# Mutating a nanobody against a Thiomonas DUF6471 protein

Target, a DUF6471 domain-containing protein from Thiomonas: MLRNERNPGSADGRQAIDWEREARRIIKSLMVRHDCSAKRLSLLLELQGIEIESRALSNRINRGTFSFAFFLQIARCLNVDKVDVRAISRQ

Starting nanobody, numbered sequentially along the chain: QVQLVESGGGLVQAGGSLRLSCAASGSIISDNDMGWYRQAPGKQRELVAAIIDKDSTGYADSVKGRFTLSRDNAKNTVYLQMNSLKPEDTAVYYCNVLGSSKYWGQGTQVTVSS

Modelled complex:
């Protein structure tokens, strides 16, 4: 009932958010911005002591169920200082 | 078969430099992603520097800014220039094709004294 939808006329236009897809999109966009393939990211993770083969890495990213700690490891590898989460749901 | 021979290790004081070499047969160096690994006594081997694709390099945080990997395809050789060495860099250093588990040579010992 909380999602009683017809209503429509509400200016917010709300729809259910696919949080796993949004998590995947954030990492994928960071990888594109830094010109970083899954192969390169797997290497950068291994250089930090985190062994993950590139296909397994891609699968974990694509599922969007990775832990926040895993996200932090990726962000460190890419030298990312901040992530703009305001873009969630605009895609 | 991949045949990789490491050289250039030795004893050096902290703050010093060494240049390691890894010579390979055929076109192994130009055709493959390559890495330098190290193993200190009682520890697991760790990757410290790598070159992938044509010339994209990466380094472990513990060595970044101090170690530089380079490749000379004409000589089928990779080098590891190690500057500002610390006692923590003491280890046997190995080169290998990245992801390979079977072509470990004898390595070259690097010992950094304080």
């Amino acid at each position: 009932m909380l999602r009683n939808e017809r209503n429509p006329g509400s200016a917010d236009g709300r729809q259910a958010i696919d949080w796993e897809r949004e998590a995947r999109r954030i990492i994928k966009s960071l990888m594109v911005r830094h010109d970083c393939s899954a192969k390169r990211l797997s290497l950068l993770l291994e250089l930090q002591g985190i062994e993950i083969e590139s296909r397994a890495l891609s699968n974990r990213i694509n599922r969007g169920t990775f832990s926040f700690a895993f996200f932090l490891q990726i962000a460190r590898c890419l030298n990312v200082d901040k992530v703009d989460v305001r873009a969630i749901s605009r895609q | 078969q991949v045949q990789l021979v490491e050289s250039g290790g030795g004893l050096v004081q902290a703050g010093g430099s060494l240049r390691l070499s890894c010579a390979a047969s055929g076109s192994i160096i130009s055709d493959n992603d390559m890495g330098w690994y190290r193993q200190a006594p009682g520890k697991q081997r760790e990757l410290v520097a790598a070159i992938i694709d044509k010339d994209s390099t990466g380094y472990a945080d513990s060595v970044k800014g101090r170690f530089t990997l380079s490749r000379d395809n004409a000589k089928n050789t990779v080098y590891l220039q190690m500057n500002s060495l610390k006692p923590e860099d003491t280890a046997v250093y190995y080169c290998n094709v990245l992801g390979s588990s079977k072509y470990w040579g004898q390595g070259t010992q690097v010992t950094v004294s304080s």

All structures and binding effects here come from computation, not from experiment.

## CDR2 and its neighbouring loops

Problem 1. In the starting nanobody, the first baseline, D53 in CDR2 forms a salt bridge with target K39, and L98 in CDR3 grazes target L43. Predict the direction in which D53T and L98I shift affinity.

Solution. Downward; predicted affinity drops. No reliable complex emerges, but losing the charge pair is a plausible cause. Only candidates that improve on the baseline carry forward, so both mutations are discarded.

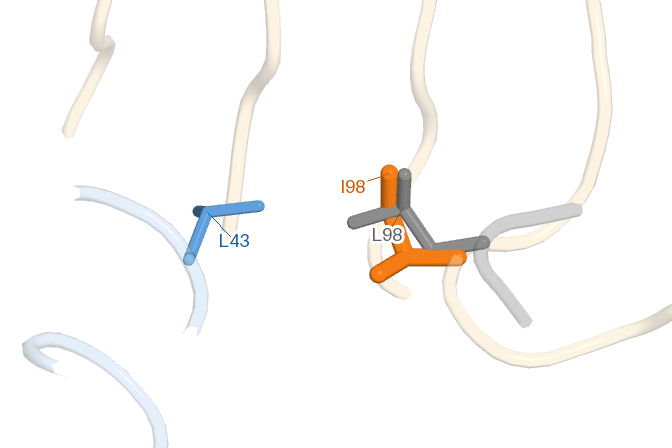
L98I beside target L43, with the old side chain gray, the new one orange and the target's residues blue. Each close-up shows one of several predicted models, with close polar atoms joined by dashes; some don't hold up in repeat predictions, and the text doesn't count them.

Problem 2. In CDR2, G58 lightly contacts target R40 and L47, and Y59 brushes target L47 and Q48. How do G58D and Y59K change affinity?

Solution. They sharply lower predicted affinity, leaving the binding mode uncertain. Charges may be poorly tolerated beside a target leucine, though such faint contacts explain little.

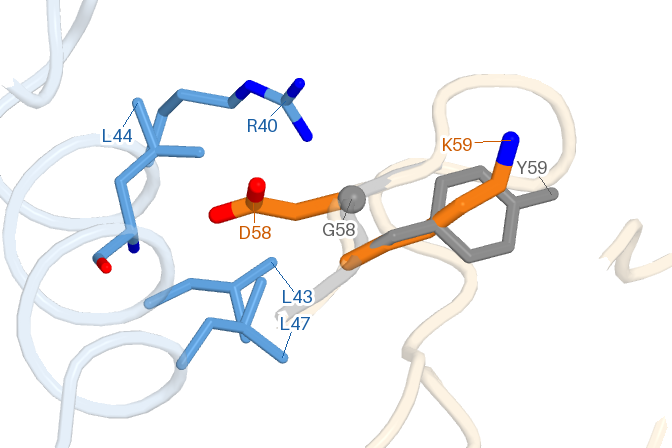
G58D and Y59K, overlaid on the earlier pose, with target R40, L43, L44 and L47.

Problem 3. In CDR2, I52 rests against target R40 and L43, and S56 hydrogen-bonds to that arginine. Explain briefly how I52T and S56T change binding.

Solution. They severely erode modelled binding, and no dependable pose results. Threonine keeps a hydroxyl at 56 but offers less nonpolar surface at 52, which may weaken the packing.

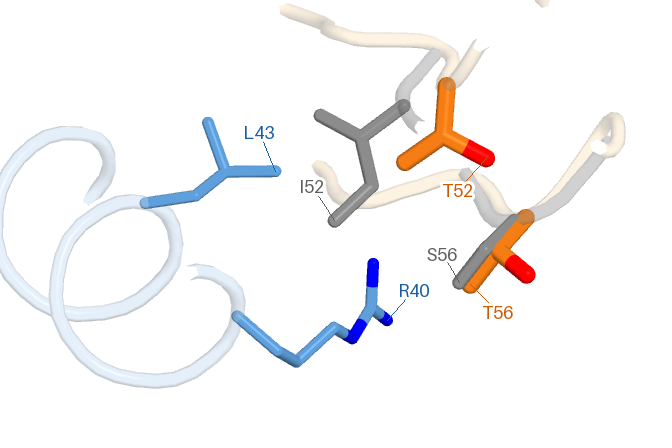
I52T and S56T, overlaid on the earlier pose, with target R40 and L43.

Problem 4. D53 pairs with target K39, while Y59 skims target L47 and Q48. Predict which way D53V and Y59F shift affinity.

Solution. Downward; predicted affinity falls steeply. The new contacts are unresolved. Valine cannot form the salt bridge and phenylalanine lacks tyrosine's hydroxyl, so either loss could contribute.

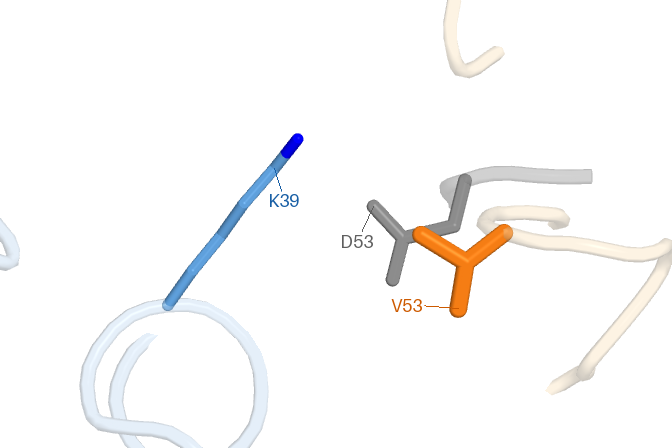
D53V, overlaid on the earlier pose, with target K39.

Problem 5. A50 in CDR2 sits against target L43, and D53 bridges to target K39. How do A50Y and D53Q change affinity?

Solution. They lower predicted affinity. The candidate cannot be placed reliably. Tyrosine may crowd a space that suits alanine, while glutamine offers polarity without charge.

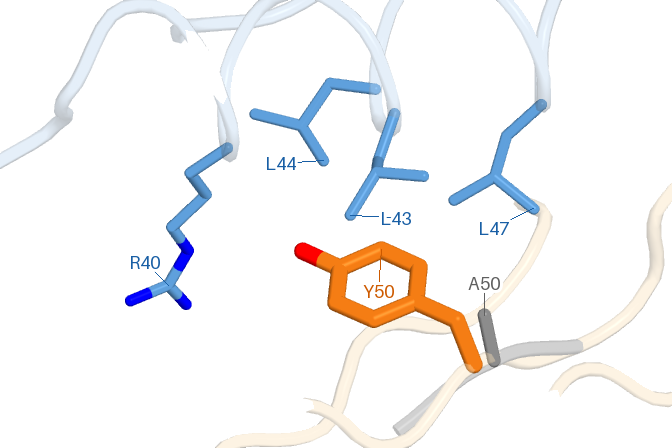
A50Y with target R40, L43, L44 and L47.

## Around target K39 and R40

Problem 6. D33 in CDR1 also forms a salt bridge with target K39, and Y59 lies at the edge of target L47 and Q48. Explain briefly how D33L and Y59R change binding.

Solution. They erode predicted binding, with no clear pose. Removing an acid and adding a base probably makes the nanobody a poorer match for target K39 and R40.

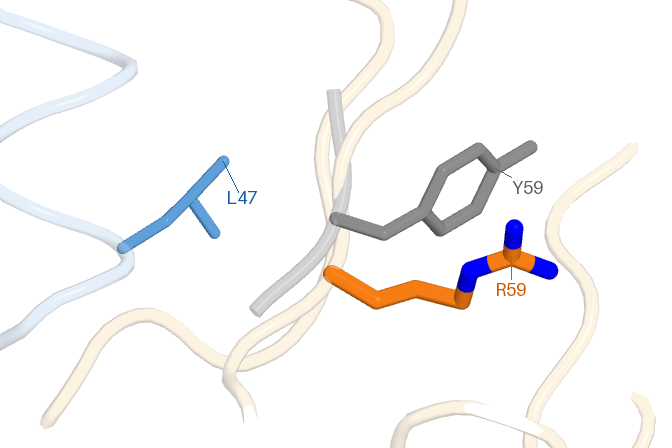
Y59R with target L47.

Problem 7. A50 meets target L43, D53 pairs with target K39, and S56 hydrogen-bonds to target R40. Predict the direction in which A50S, D53N and S56N shift affinity.

Solution. Downward; computed affinity drops greatly, and the geometry is uncertain. Asparagine keeps aspartate's shape without its charge, and serine puts a hydroxyl near a leucine. Both could be costly.

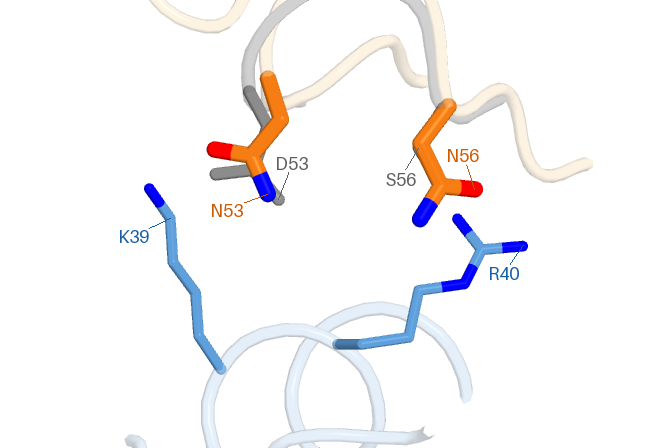
D53N and S56N, overlaid on the earlier pose, with target K39 and R40.

Problem 8. D33 pairs with target K39, and the methyl group of A50 touches target L43. How do D33R and A50Y change affinity?

Solution. They lower predicted affinity by a wide margin. Without a trustworthy pose, repulsion from the lysine and crowding at position 50 remain inferences.

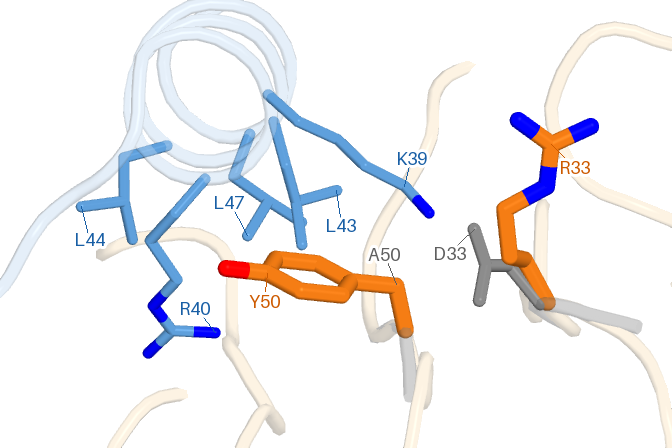
D33R and A50Y, overlaid on the earlier pose, with target K39, R40, L43, L44 and L47.

Problem 9. D53 bridges to target K39, and S56 hydrogen-bonds to target R40. Explain briefly how D53I and S56E change binding.

Solution. They badly erode modelled binding, and no convincing complex forms. Net charge is unchanged, which suggests that the position and reach of an acid matter too.

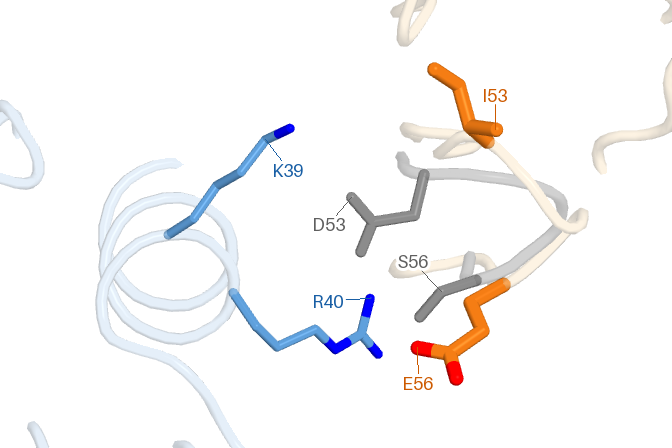
S56E and D53I, overlaid on the earlier pose, with target K39 and R40.

Problem 10. D53 pairs with target K39, T57 in CDR2 makes a backbone hydrogen bond with target R40, and Y59 grazes target L47 and Q48. Predict which way D53K, T57N and Y59N shift affinity.

Solution. Downward; predicted affinity falls sharply. The arrangement is unresolved, but lysine at 53 plausibly turns attraction into repulsion.

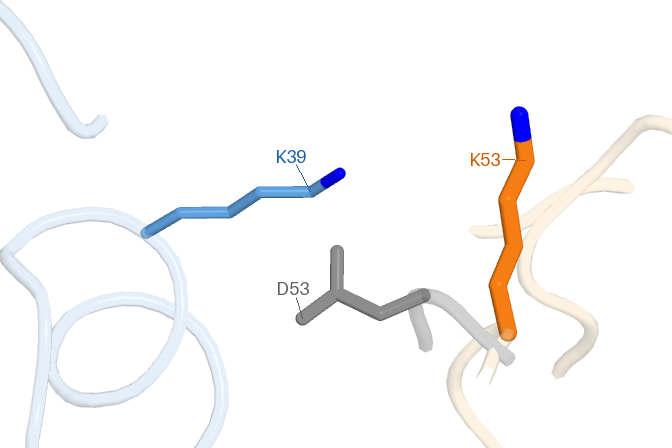
D53K, overlaid on the earlier pose, with target K39.

Problem 11. D33 and D53 both pair with target K39, and I52 leans on target R40 and L43. How do D33N, I52V and D53S change affinity?

Solution. They greatly lower predicted affinity, with no reliable placement. The lysine loses both acidic partners and valine trims the packing surface, a likely double cost.

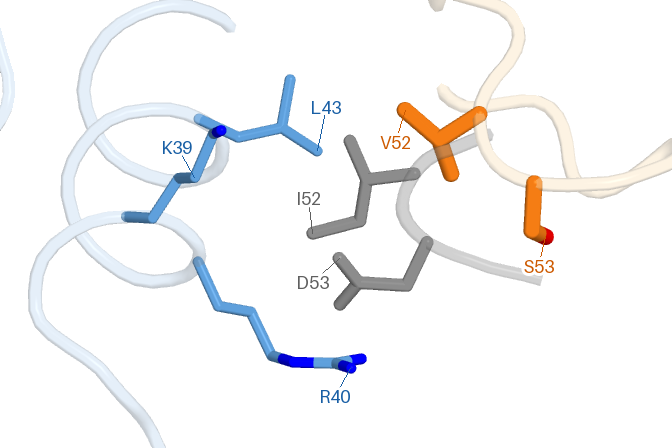
I52V and D53S with target K39, R40 and L43.

## Along the target helix

Problem 12. D33 bridges to target K39, G58 brushes target R40 and L47, and S101 in CDR3 makes no lasting contact. Explain briefly how D33E, G58N and S101P change binding.

Solution. They boost predicted binding, and this candidate replaces the starting design as the baseline. E33 keeps the salt bridge, N58 settles against target L44, and P101 still has no regular partner. A side chain at 58 may fill space that glycine leaves empty, though no single mutation can take the credit.

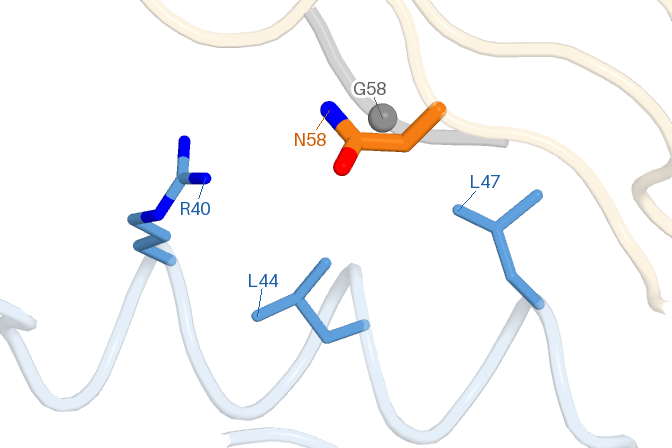
G58N with target R40, L44 and L47.

Problem 13. D31 in CDR1 has no stable contact, while I52 now lies against target R40, L43 and L44. Predict the direction in which D31K and I52L shift affinity.

Solution. Upward; predicted affinity rises, and both mutations join the baseline. L52 keeps the same partners, D53 gains a backbone hydrogen bond with target R40, and binder K54 gains a salt bridge with target D35. Leucine's different branching may seat CDR2 better, although K31 could contribute indirectly.

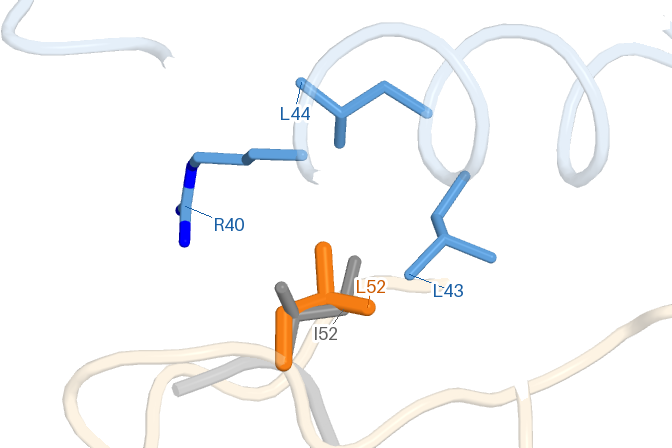
I52L with target R40, L43 and L44.

## The CDR2 turn

Problem 14. I28 in CDR1 makes no persistent contact, and S56 hydrogen-bonds to target R40. How do I28T and S56D change affinity?

Solution. They raise predicted affinity, and both enter the baseline. D56 forms a salt bridge with target R40, and D53 trades its backbone bond to that arginine for packing. K54 exchanges its salt bridge for hydrogen bonds to the backbone of target H34 and D35, while A50 loses its packing against target L47. The new charge pair is the likeliest benefit, but its effect is not separated from that of I28T.

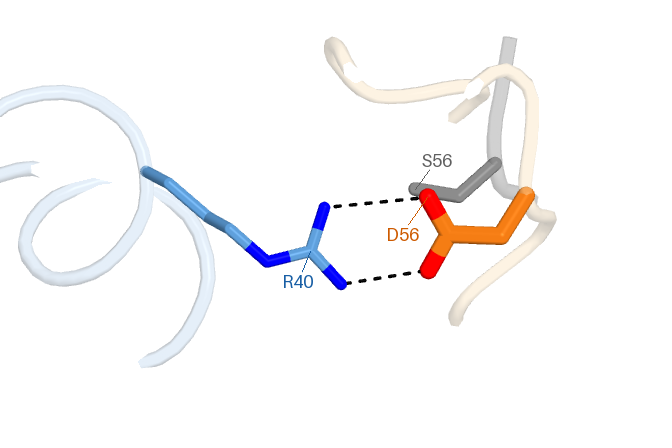
S56D with target R40.

Problem 15. D53 and D56 now both form salt bridges with target R40, and D53 also presses against it. Explain briefly how D53Q and D56P change binding.

Solution. They severely erode predicted binding. Q53 holds no steady contact, and P56 only grazes the arginine. K54 loses its bonds to the target backbone, and L52 slips off target L44. Binder D55 takes up a salt bridge with target R40 and A50 meets target L43, but these apparently cannot make up for the losses. Proline may also distort the turn.

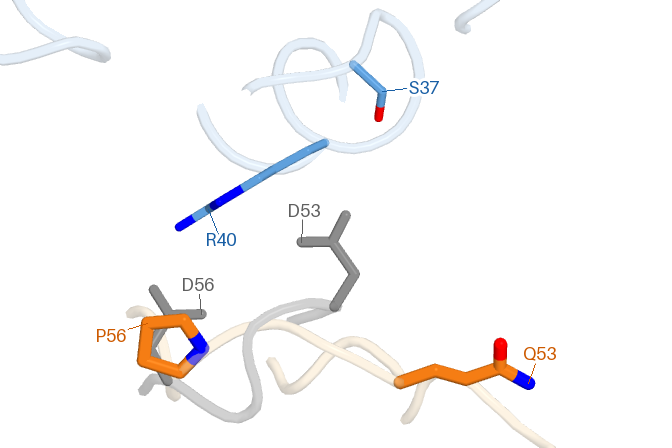
D53Q and D56P with target S37 and R40.

Problem 16. L52 covers target R40, L43 and L44, D53 packs and pairs with target R40, and Y59 skims target L47. Predict which way L52P, D53R and Y59D shift affinity.

Solution. Downward; computed affinity drops steeply, and no credible pose remains. Proline probably disrupts the packing, while R53 would face a like charge.

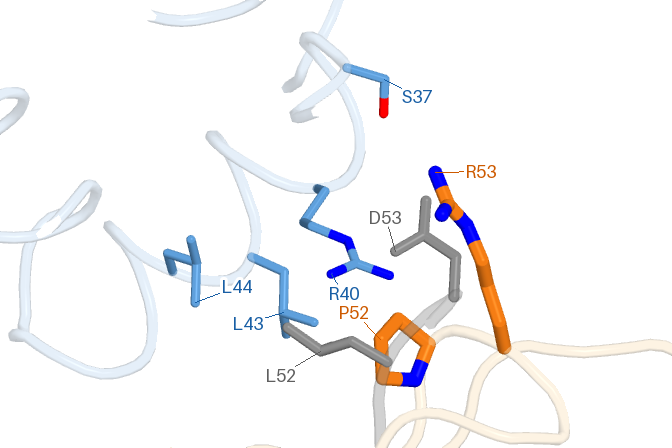
L52P and D53R with target S37, R40, L43 and L44.

## CDR1 and target K39

Problem 17. E33 pairs with target K39, and L52 contacts target R40, L43 and L44. K54 bonds to the backbone of target H34 and D35, resting against target D35 and the like-charged R40. How do E33N, L52I and K54R change affinity?

Solution. They lower predicted affinity. N33 only brushes target L43, I52 misses target L44, R54 has no lasting contact, and D53 stops packing against target R40. The cost is probably shared between lost charge pairing and a looser CDR2.

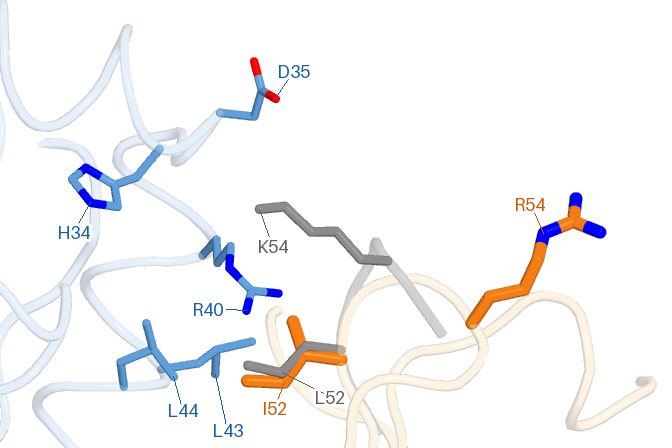
L52I and K54R with target H34, D35, R40, L43 and L44.

Problem 18. E33 forms a salt bridge with target K39, as D56 does with target R40. Explain briefly how E33L and D56T change binding.

Solution. They erode modelled binding. L33 rests against the lysine, and T56 hydrogen-bonds to the arginine. D53 swaps packing for a backbone bond with target R40, and K54 gives up its backbone bonds to pair with target D35 again. Neutral contacts seem to be weaker substitutes for the two salt bridges.

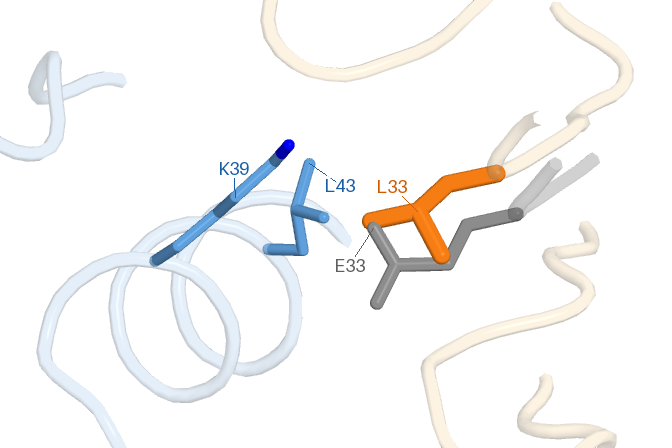
E33L with target K39 and L43.

Problem 19. E33 pairs with target K39, and Y59 lightly touches target L47. Predict the direction in which E33K and Y59W shift affinity.

Solution. Downward; predicted affinity falls sharply. K33 finds no stable partner, and the larger W59 still only grazes target L47. L52 loses target L44, and D53 loses its packing and salt bridge with target R40. Repulsion between the two lysines may unsettle CDR2 as well.

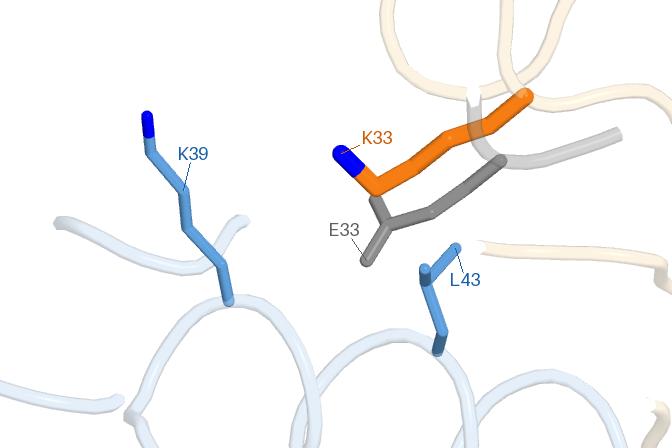
E33K with target K39 and L43.

## What the target wants from a binder

The best design is candidate 14, which carries I28T, D31K, D33E, I52L, S56D, G58N and S101P and is predicted to bind far better than the start.

Its sequence: QVQLVESGGGLVQAGGSLRLSCAASGSTISKNEMGWYRQAPGKQRELVAAILDKDDTNYADSVKGRFTLSRDNAKNTVYLQMNSLKPEDTAVYYCNVLGSPKYWGQGTQVTVSS

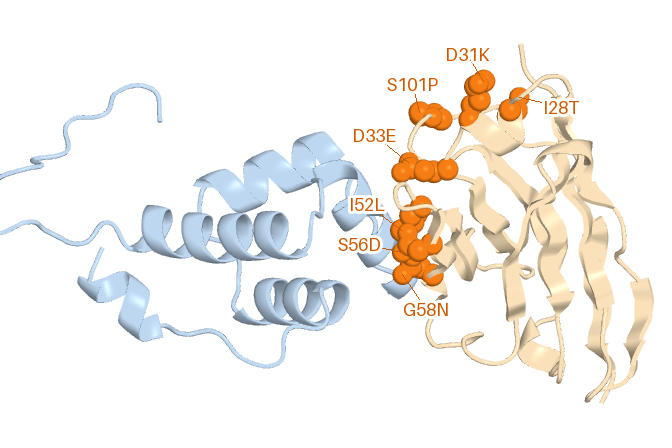
The final complex, with the target pale blue, the binder pale orange and side chains that differ from the start as orange spheres.

The predictions favor acids facing the basic residues of the target helix: E33 for target K39, and D53 and D56 for target R40. Beside these, they favor medium-sized side chains that pack, with nonpolar L52 across target R40, L43 and L44, and N58 against target L44. Binder K54 reaches the backbone of target H34 and D35.

Unchanged residues complete the modelled interface. L98 in CDR3 meets target L43. In the nanobody framework, Y37 hydrogen-bonds to target E46, L47 lies against target E46 and L47, and D61 pairs with target R76.

The predictions disfavor neutralizing or reversing the acids, threonine, valine or proline at 52, and tyrosine or serine at 50. No candidate that replaces Y59 improves either. Because every candidate combines mutations, these preferences are inferred from recurring patterns. The clearest is that every candidate lacking an acid at 33 or 53 is predicted to bind less well than its baseline.